Reading a nanobody's interface with a CPCC family protein

The starting design is a nanobody that lies across a bacterial CPCC family cysteine-rich protein, using framework residues as well as its three CDR loops. All structures and outcomes here are computed, with each change judged from a predicted interface rather than an experiment.

Target sequence: MIQSSSVCCPCCGHRTLRERGAFEICPVCFWQDDGQDEHNAAESLGGPNEISLSEGRSNYKLFGASRRQDLTHVRLPRPDERVGDA

Starting nanobody: EVQLLESGGGLVQAGDSLRLSCAASGRTSSLYSMGWFRQAPGKEREFVAAIRWRDGNTYYADSVKGRFTISRDNAKNTVYLQMNSLKPEDTAIYYCAAVLLTPDPDYGGSIPTHYWGQGTQVTVSS

In silico complex, binder last:
Amino acid sequence: MIQSSSVCCPCCGHRTLRERGAFEICPVCFWQDDGQDEHNAAESLGGPNEISLSEGRSNYKLFGASRRQDLTHVRLPRPDERVGDA
Amino acid sequence: EVQLLESGGGLVQAGDSLRLSCAASGRTSSLYSMGWFRQAPGKEREFVAAIRWRDGNTYYADSVKGRFTISRDNAKNTVYLQMNSLKPEDTAIYYCAAVLLTPDPDYGGSIPTHYWGQGTQVTVSS
């Protein structure tokens, strides 16, 4: 089964989303893409992540998920989802 | 395979209220969240409100807090967006969105699947 994913998740950087700002959940880090990007990364926008994008990014680097409560949902990226190190 | 059917849009004057509905049909047993996005002409789509199915927690964009309320009807797999004190800047196509979450047998974790409605126009005249 082939699933087309063409854009990178703003939280973990893996190629896991079909489009930005479309409410999609990244299956790797479980960030729900509410449209946050570099210009508002330090702010919480009131969306379902409850934390800022900057916090989610730090969390992913530290323990592999955007939030600790999502650790049961996340997974390692597939080879076709990894950017730059294929 | 989930279908989302929005209704309730229309043309109103500033200060009026509208209530949008979005009914989910099909295989909804794995429903994780539902919510609303909107897109005004010439702008990017933006988050409006969402409800998490498991605990009923609600989330709102700052621009609509205090004016909009998202709710659900458990029996109908339907969410509602009550929009009060409407302003001309609320004019947009409002899209219903849903996320289903099922276990991933191959990689562990969960597989999110995303669905969108076709949108309903809300126009607020000054």

Numbering runs sequentially along each chain, not by an antibody scheme. The binder's Phe37, Phe47, Ala50 and Val99 surround the target's Phe23, while its Tyr32, Val99 and Pro112 meet the target's Ile25. Both target residues lie in strands. Farther along CDR3, the binder's Ser110 hydrogen-bonds to the target's His73, in a helix. Each step is compared with the parent sequence, the best design so far.

1. Would you expect Leu101Ser with Asp104Gln to destabilise the complex? Yes, it is predicted to be less stable, and the parent stays. In CDR3, Leu101 rests against the target's Phe30 and His73, which the small, polar serine only grazes. Gln104 also gives up a faint contact with the target's Arg75. Lost hydrophobic packing is a plausible cause, though the two swaps cannot be separated.

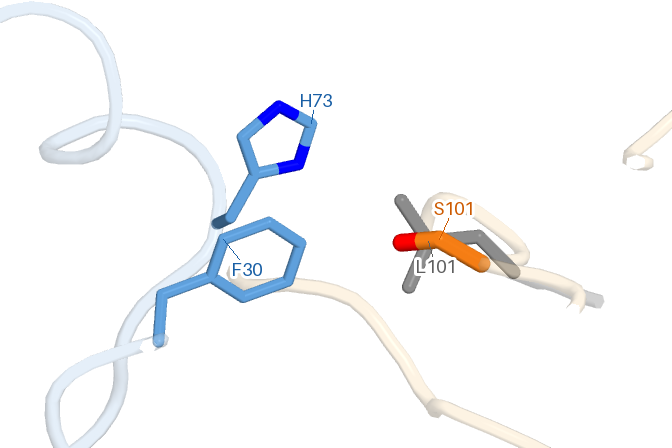
Leu101Ser beside the target's Phe30 and His73, with the old side chain gray, the new one orange and target residues blue. In every panel, a dashed line is a polar contact in that particular model; a bond that most other predictions lack is treated as absent in the text.

2. Should the His114Val variant bind better or worse than the parent? Neither: predicted binding is about the same, so the swap is set aside. This CDR3 histidine leans on the target's Glu24 and hydrogen-bonds to the backbone of its Ile25. Valine keeps the first contact but cannot form that bond, which appears dispensable. The binder's Leu101 also slips off the target's His73.

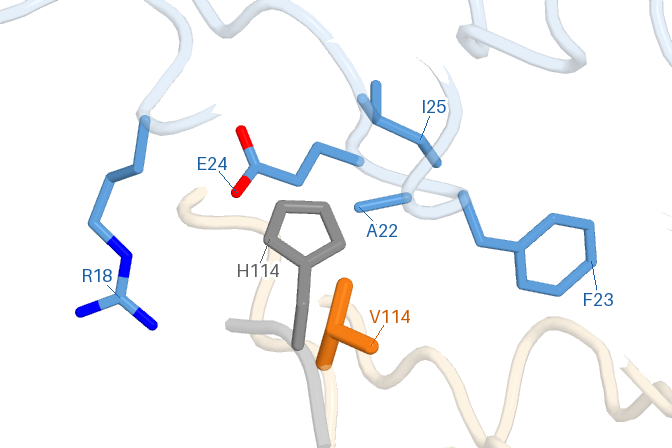
His114Val near the target's Phe23, Glu24 and Ile25.

3. Judge Ala97Val with Tyr107Trp: does binding drop? No, it is predicted to hold steady, and neither swap is kept. Both enlarge CDR3 side chains. Valine settles against the target's Phe23, which alanine only brushes, and tryptophan reaches the target's Pro79 as well as Arg78. Extra contact does not guarantee a gain.

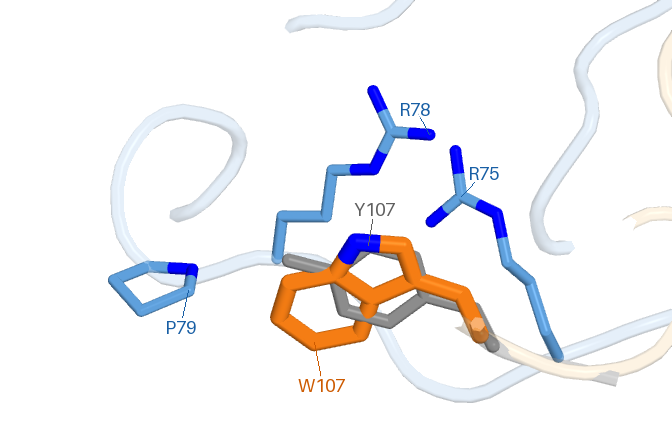
Tyr107Trp near the target's Arg75, Arg78 and Pro79.

4. Is Tyr32Met likely to destabilise the complex? Yes, severely in the prediction, and tyrosine stays. Its CDR1 ring lies against the target's Ile25, whereas the methionine variant cannot be placed on the target with confidence. A flexible hydrophobic chain may be a poor substitute for a broad, rigid ring.

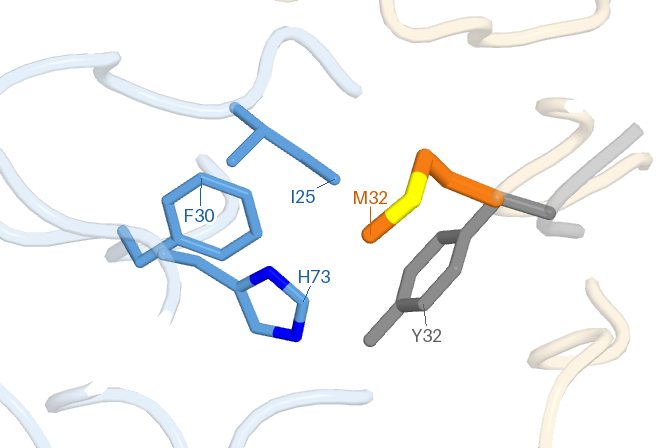
Tyr32Met near the target's Ile25, Phe30 and His73.

5. Does Ser33Asn make for better or worse binding? Better, by prediction, and it enters the parent sequence. This CDR1 serine scarcely reaches the target's Phe23 and Gln32. The longer asparagine sits against the ring and hydrogen-bonds to the glutamine, so its amide seems to suit this partly polar spot. The binder's Phe47 also gains contact with the target's Asp34.

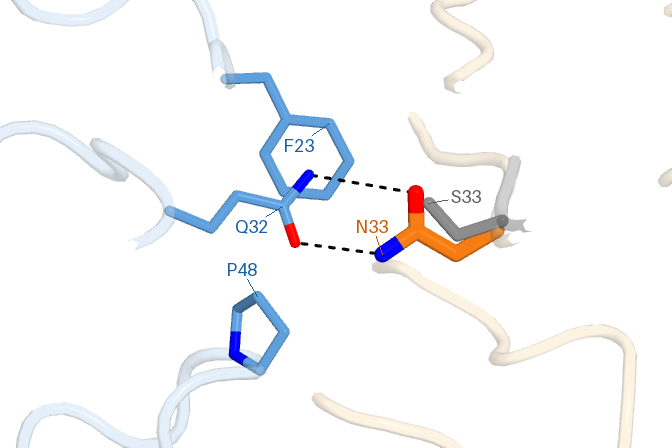
Ser33Asn with the target's Phe23, Gln32 and Pro48.

6. Consider Gly35Asp with Gly108His: does binding fall? No, computed binding is about level, and the parent is retained. Asp35 in CDR1 skims the target's Gln32 instead of Phe23, while position 108 in CDR3 still only brushes the target's Val74 and Arg75. The pose shifts, costing the binder its Asn33 contacts and the salt bridge from its Arg45 to the target's Glu19. New contacts, including a hydrogen bond from the binder's Tyr32 to the target's Asp70, may compensate.

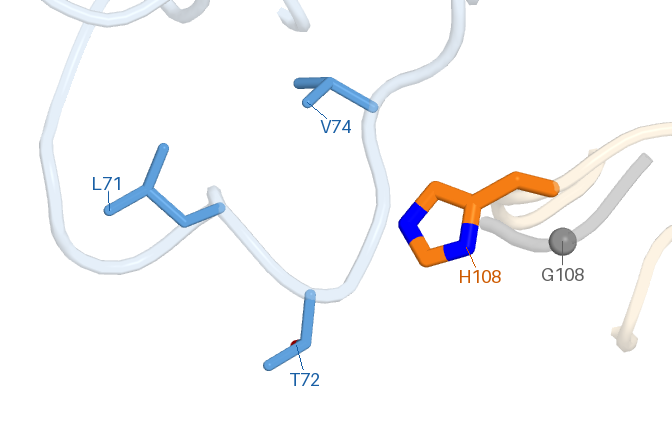
Gly108His near the target's Leu71, Thr72 and Val74.

7. Would Gly108Glu destabilise the complex? No, predicted stability is little changed, and glycine remains. Glutamate might be expected to pair with the target's Arg75, but like glycine it makes only glancing contact with that residue and Val74.

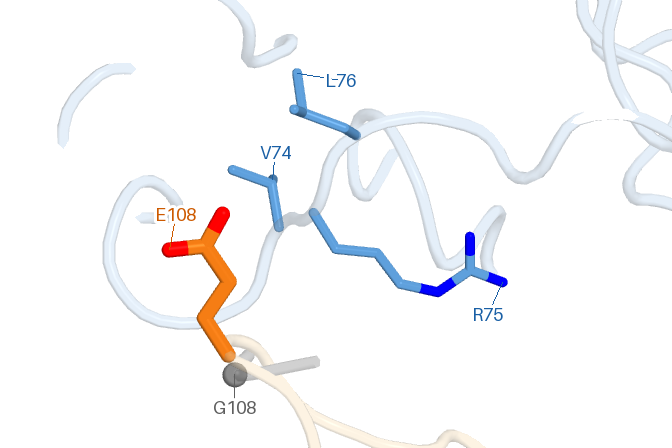
Gly108Glu near the target's Val74, Arg75 and Leu76.

8. Is Ser110Thr a better or worse prospect for binding? Neither, as modelled, so the parent stands. Serine nestles against the target's His73, with backbone-to-backbone and side-chain hydrogen bonding. Threonine keeps the hydroxyl and all these interactions, and its extra methyl finds no new partner.

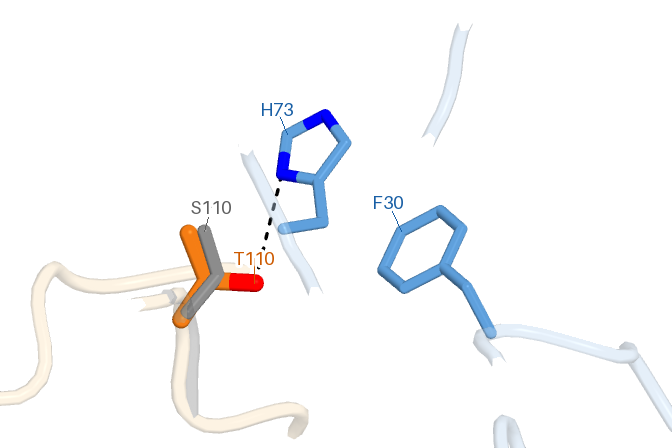
Ser110Thr beside the target's Phe30 and His73.

9. Judge Leu101His with Gly108Arg: does binding drop? Yes, predicted binding drops sharply, and both are discarded. Leucine lies against the target's Phe30 and glycine grazes its Val74 and Arg75, but the variant has no reliable placement. A polar ring may fit poorly beside Phe30, or the new arginine may repel Arg75. This step cannot say which.

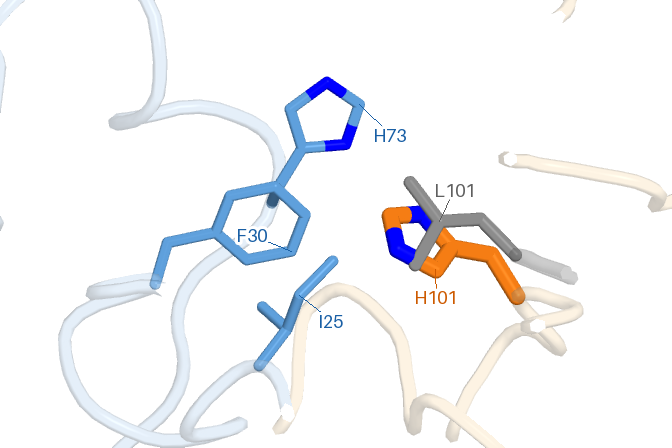
Leu101His near the target's Ile25, Phe30 and His73.

10. Would you expect Asp55Lys with Thr113Glu to destabilise the complex? No, it is predicted to be more stable, and both swaps join the parent sequence. Neither position 55 in CDR2 nor 113 in CDR3 makes lasting contact with the target, before or after. The contacts do not explain the gain, and neither swap can be credited alone.

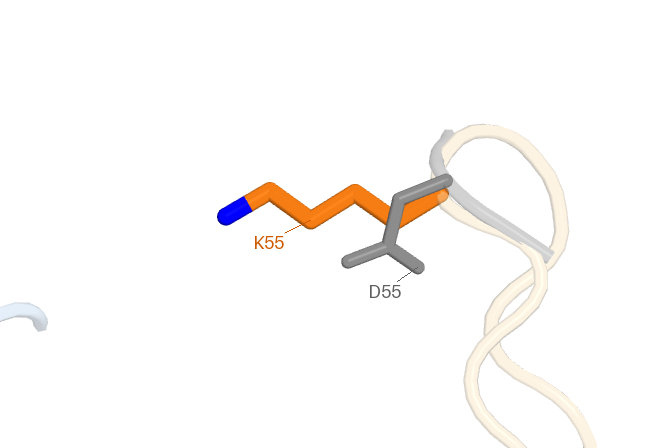
Asp55Lys, with no target residue close enough to draw.

11. Should Leu101Phe bind better or worse? Much worse, the prediction says, and leucine stays. Phenylalanine keeps leucine's contacts with the target's Phe30 and His73 and adds Ile25, while the binder's Asp104 gains a salt bridge to the target's Arg78. However, the binder's Tyr32, which also meets the target's Phe30 in this parent, loses that contact. The larger ring may crowd its neighbour out.

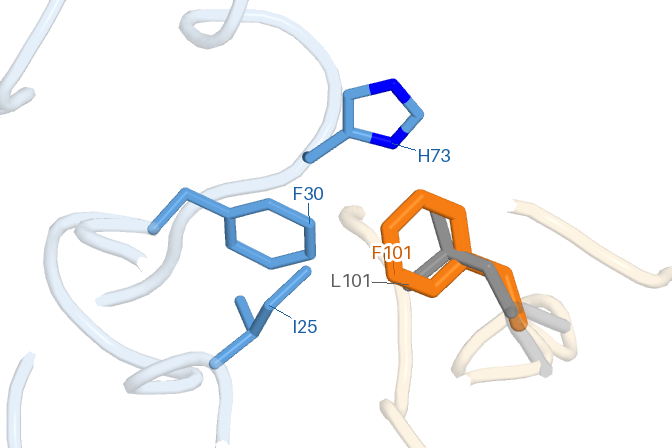
Leu101Phe with the target's Ile25, Phe30 and His73.

12. Take Val99Ile: does binding decline? Yes, steeply in the computation, so valine is retained. Both side chains reach from CDR3 to the target's Phe23 and Ile25, so the contacts do not account for the loss. Possibly there is no room for an extra carbon.

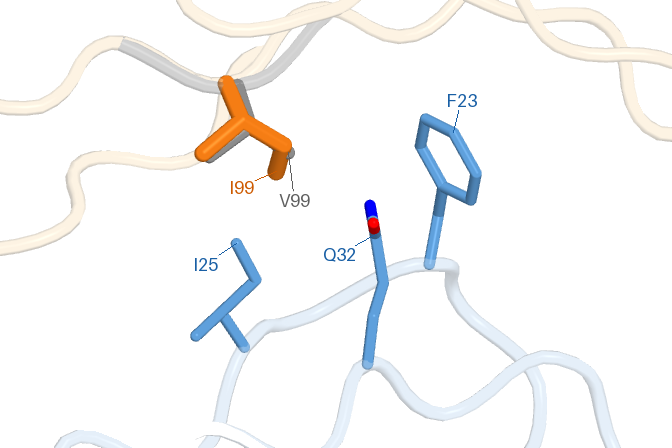
Val99Ile near the target's Phe23, Ile25 and Gln32.

13. Is Tyr32Ser likely to destabilise the complex? Yes, the predicted loss is large, and the parent is unchanged. Tyrosine spans the target's Ile25 and Phe30, while serine holds on to neither, presumably leaving that hydrophobic patch poorly covered. The binder's Phe47 also loses the target's Asp34, Gly47 and Pro48, despite some contacts gained elsewhere.

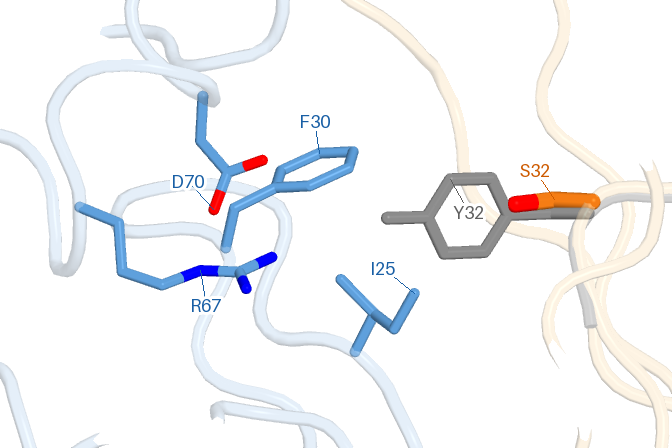
Tyr32Ser near the target's Ile25, Phe30, Arg67 and Asp70.

14. On the present parent, does His114Val bind better or worse? Better, by prediction, and it is carried forward. Valine again gives up the hydrogen bond to the target's Ile25 backbone, but now touches its Phe23 as well as Glu24. That hydrophobic contact may explain the gain. The same swap is neutral in step 2, before Asn33, Lys55 and Glu113 arrive, so its value seems to depend on the surrounding sequence.

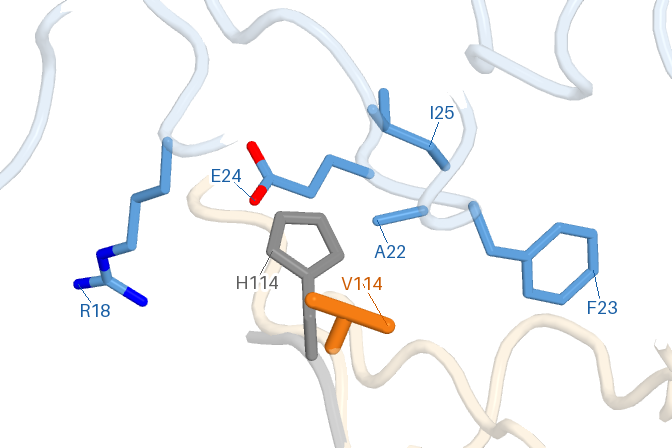
His114Val near the target's Ala22, Phe23, Glu24 and Ile25.

15. Judge Ala97Gln: does binding drop? Yes, it is predicted to drop, and alanine stays. In this parent, alanine fits against the target's Phe23. Glutamine instead hydrogen-bonds to the target's Gln32, and the pose shifts. The binder's Tyr32 leaves the target's Ile25 and Phe30, and its Asn33 leaves Phe23. The new contacts apparently do not repay that lost packing.

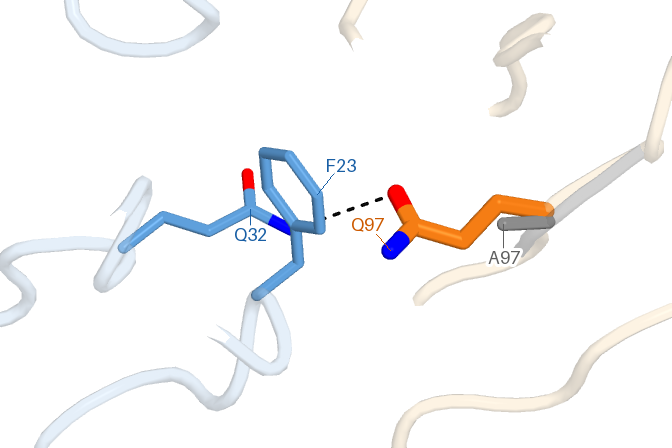
Ala97Gln near the target's Phe23 and Gln32, with the old binder laid onto the new pose.

16. Would you expect Tyr32Asn to destabilise the complex? Yes, greatly according to the prediction, so tyrosine remains. Asparagine only grazes the target's Ile25 and misses Phe30, and the binder's Leu101 loses the target's His73. As with methionine and serine, the missing aromatic ring is the likely cause.

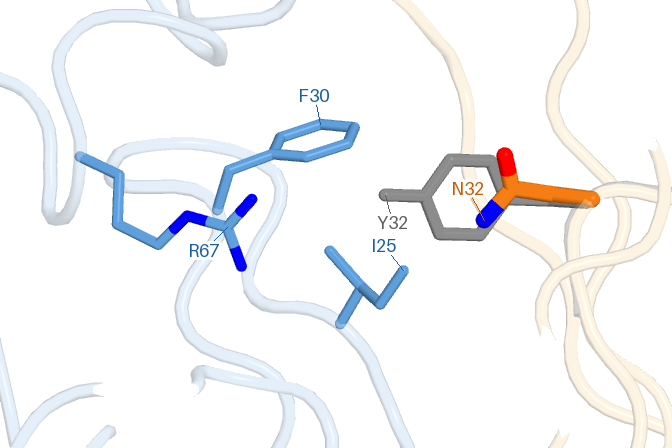
Tyr32Asn near the target's Ile25, Phe30 and Arg67.

The best design comes from step 14 and carries Ser33Asn, Asp55Lys, Thr113Glu and His114Val. It has a confidently modelled interface and is predicted to bind far better than the start.

Final nanobody: EVQLLESGGGLVQAGDSLRLSCAASGRTSSLYNMGWFRQAPGKEREFVAAIRWRKGNTYYADSVKGRFTISRDNAKNTVYLQMNSLKPEDTAIYYCAAVLLTPDPDYGGSIPEVYWGQGTQVTVSS

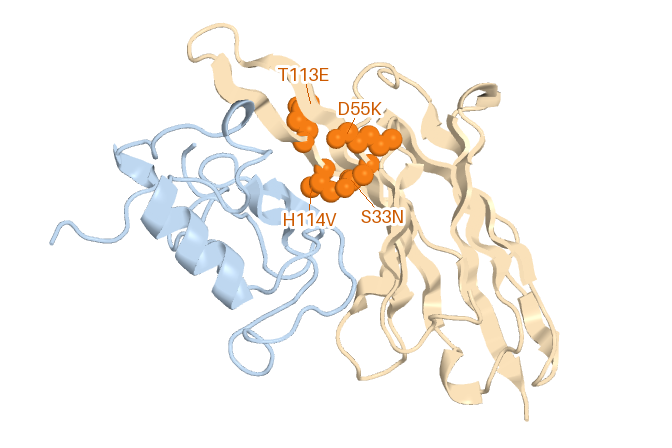
The whole final complex, with the target pale blue, the binder pale orange and side chains that differ from the start as orange spheres.

The predictions favor close-fitting hydrophobic cover over the target's Phe23, Ile25 and Phe30. On the binder, that means an aromatic tyrosine at 32, valine at 99, leucine at 101, a small nonpolar residue at 97 and, in the final background, valine at 114. They also favor asparagine at 33 to reach the target's Gln32, and accept serine or threonine at 110 against its His73. Lys55 and Glu113 are favored as a pair, for reasons unknown.

The binder's Arg45, Phe47 and Tyr59 meet the target's Glu19, Pro48 and Glu50 respectively, but no swap tests them. The predictions argue against removing the binder's ring at 32, enlarging its side chains at 99 or 101, or placing a long polar residue at 97, even when a swap adds contacts.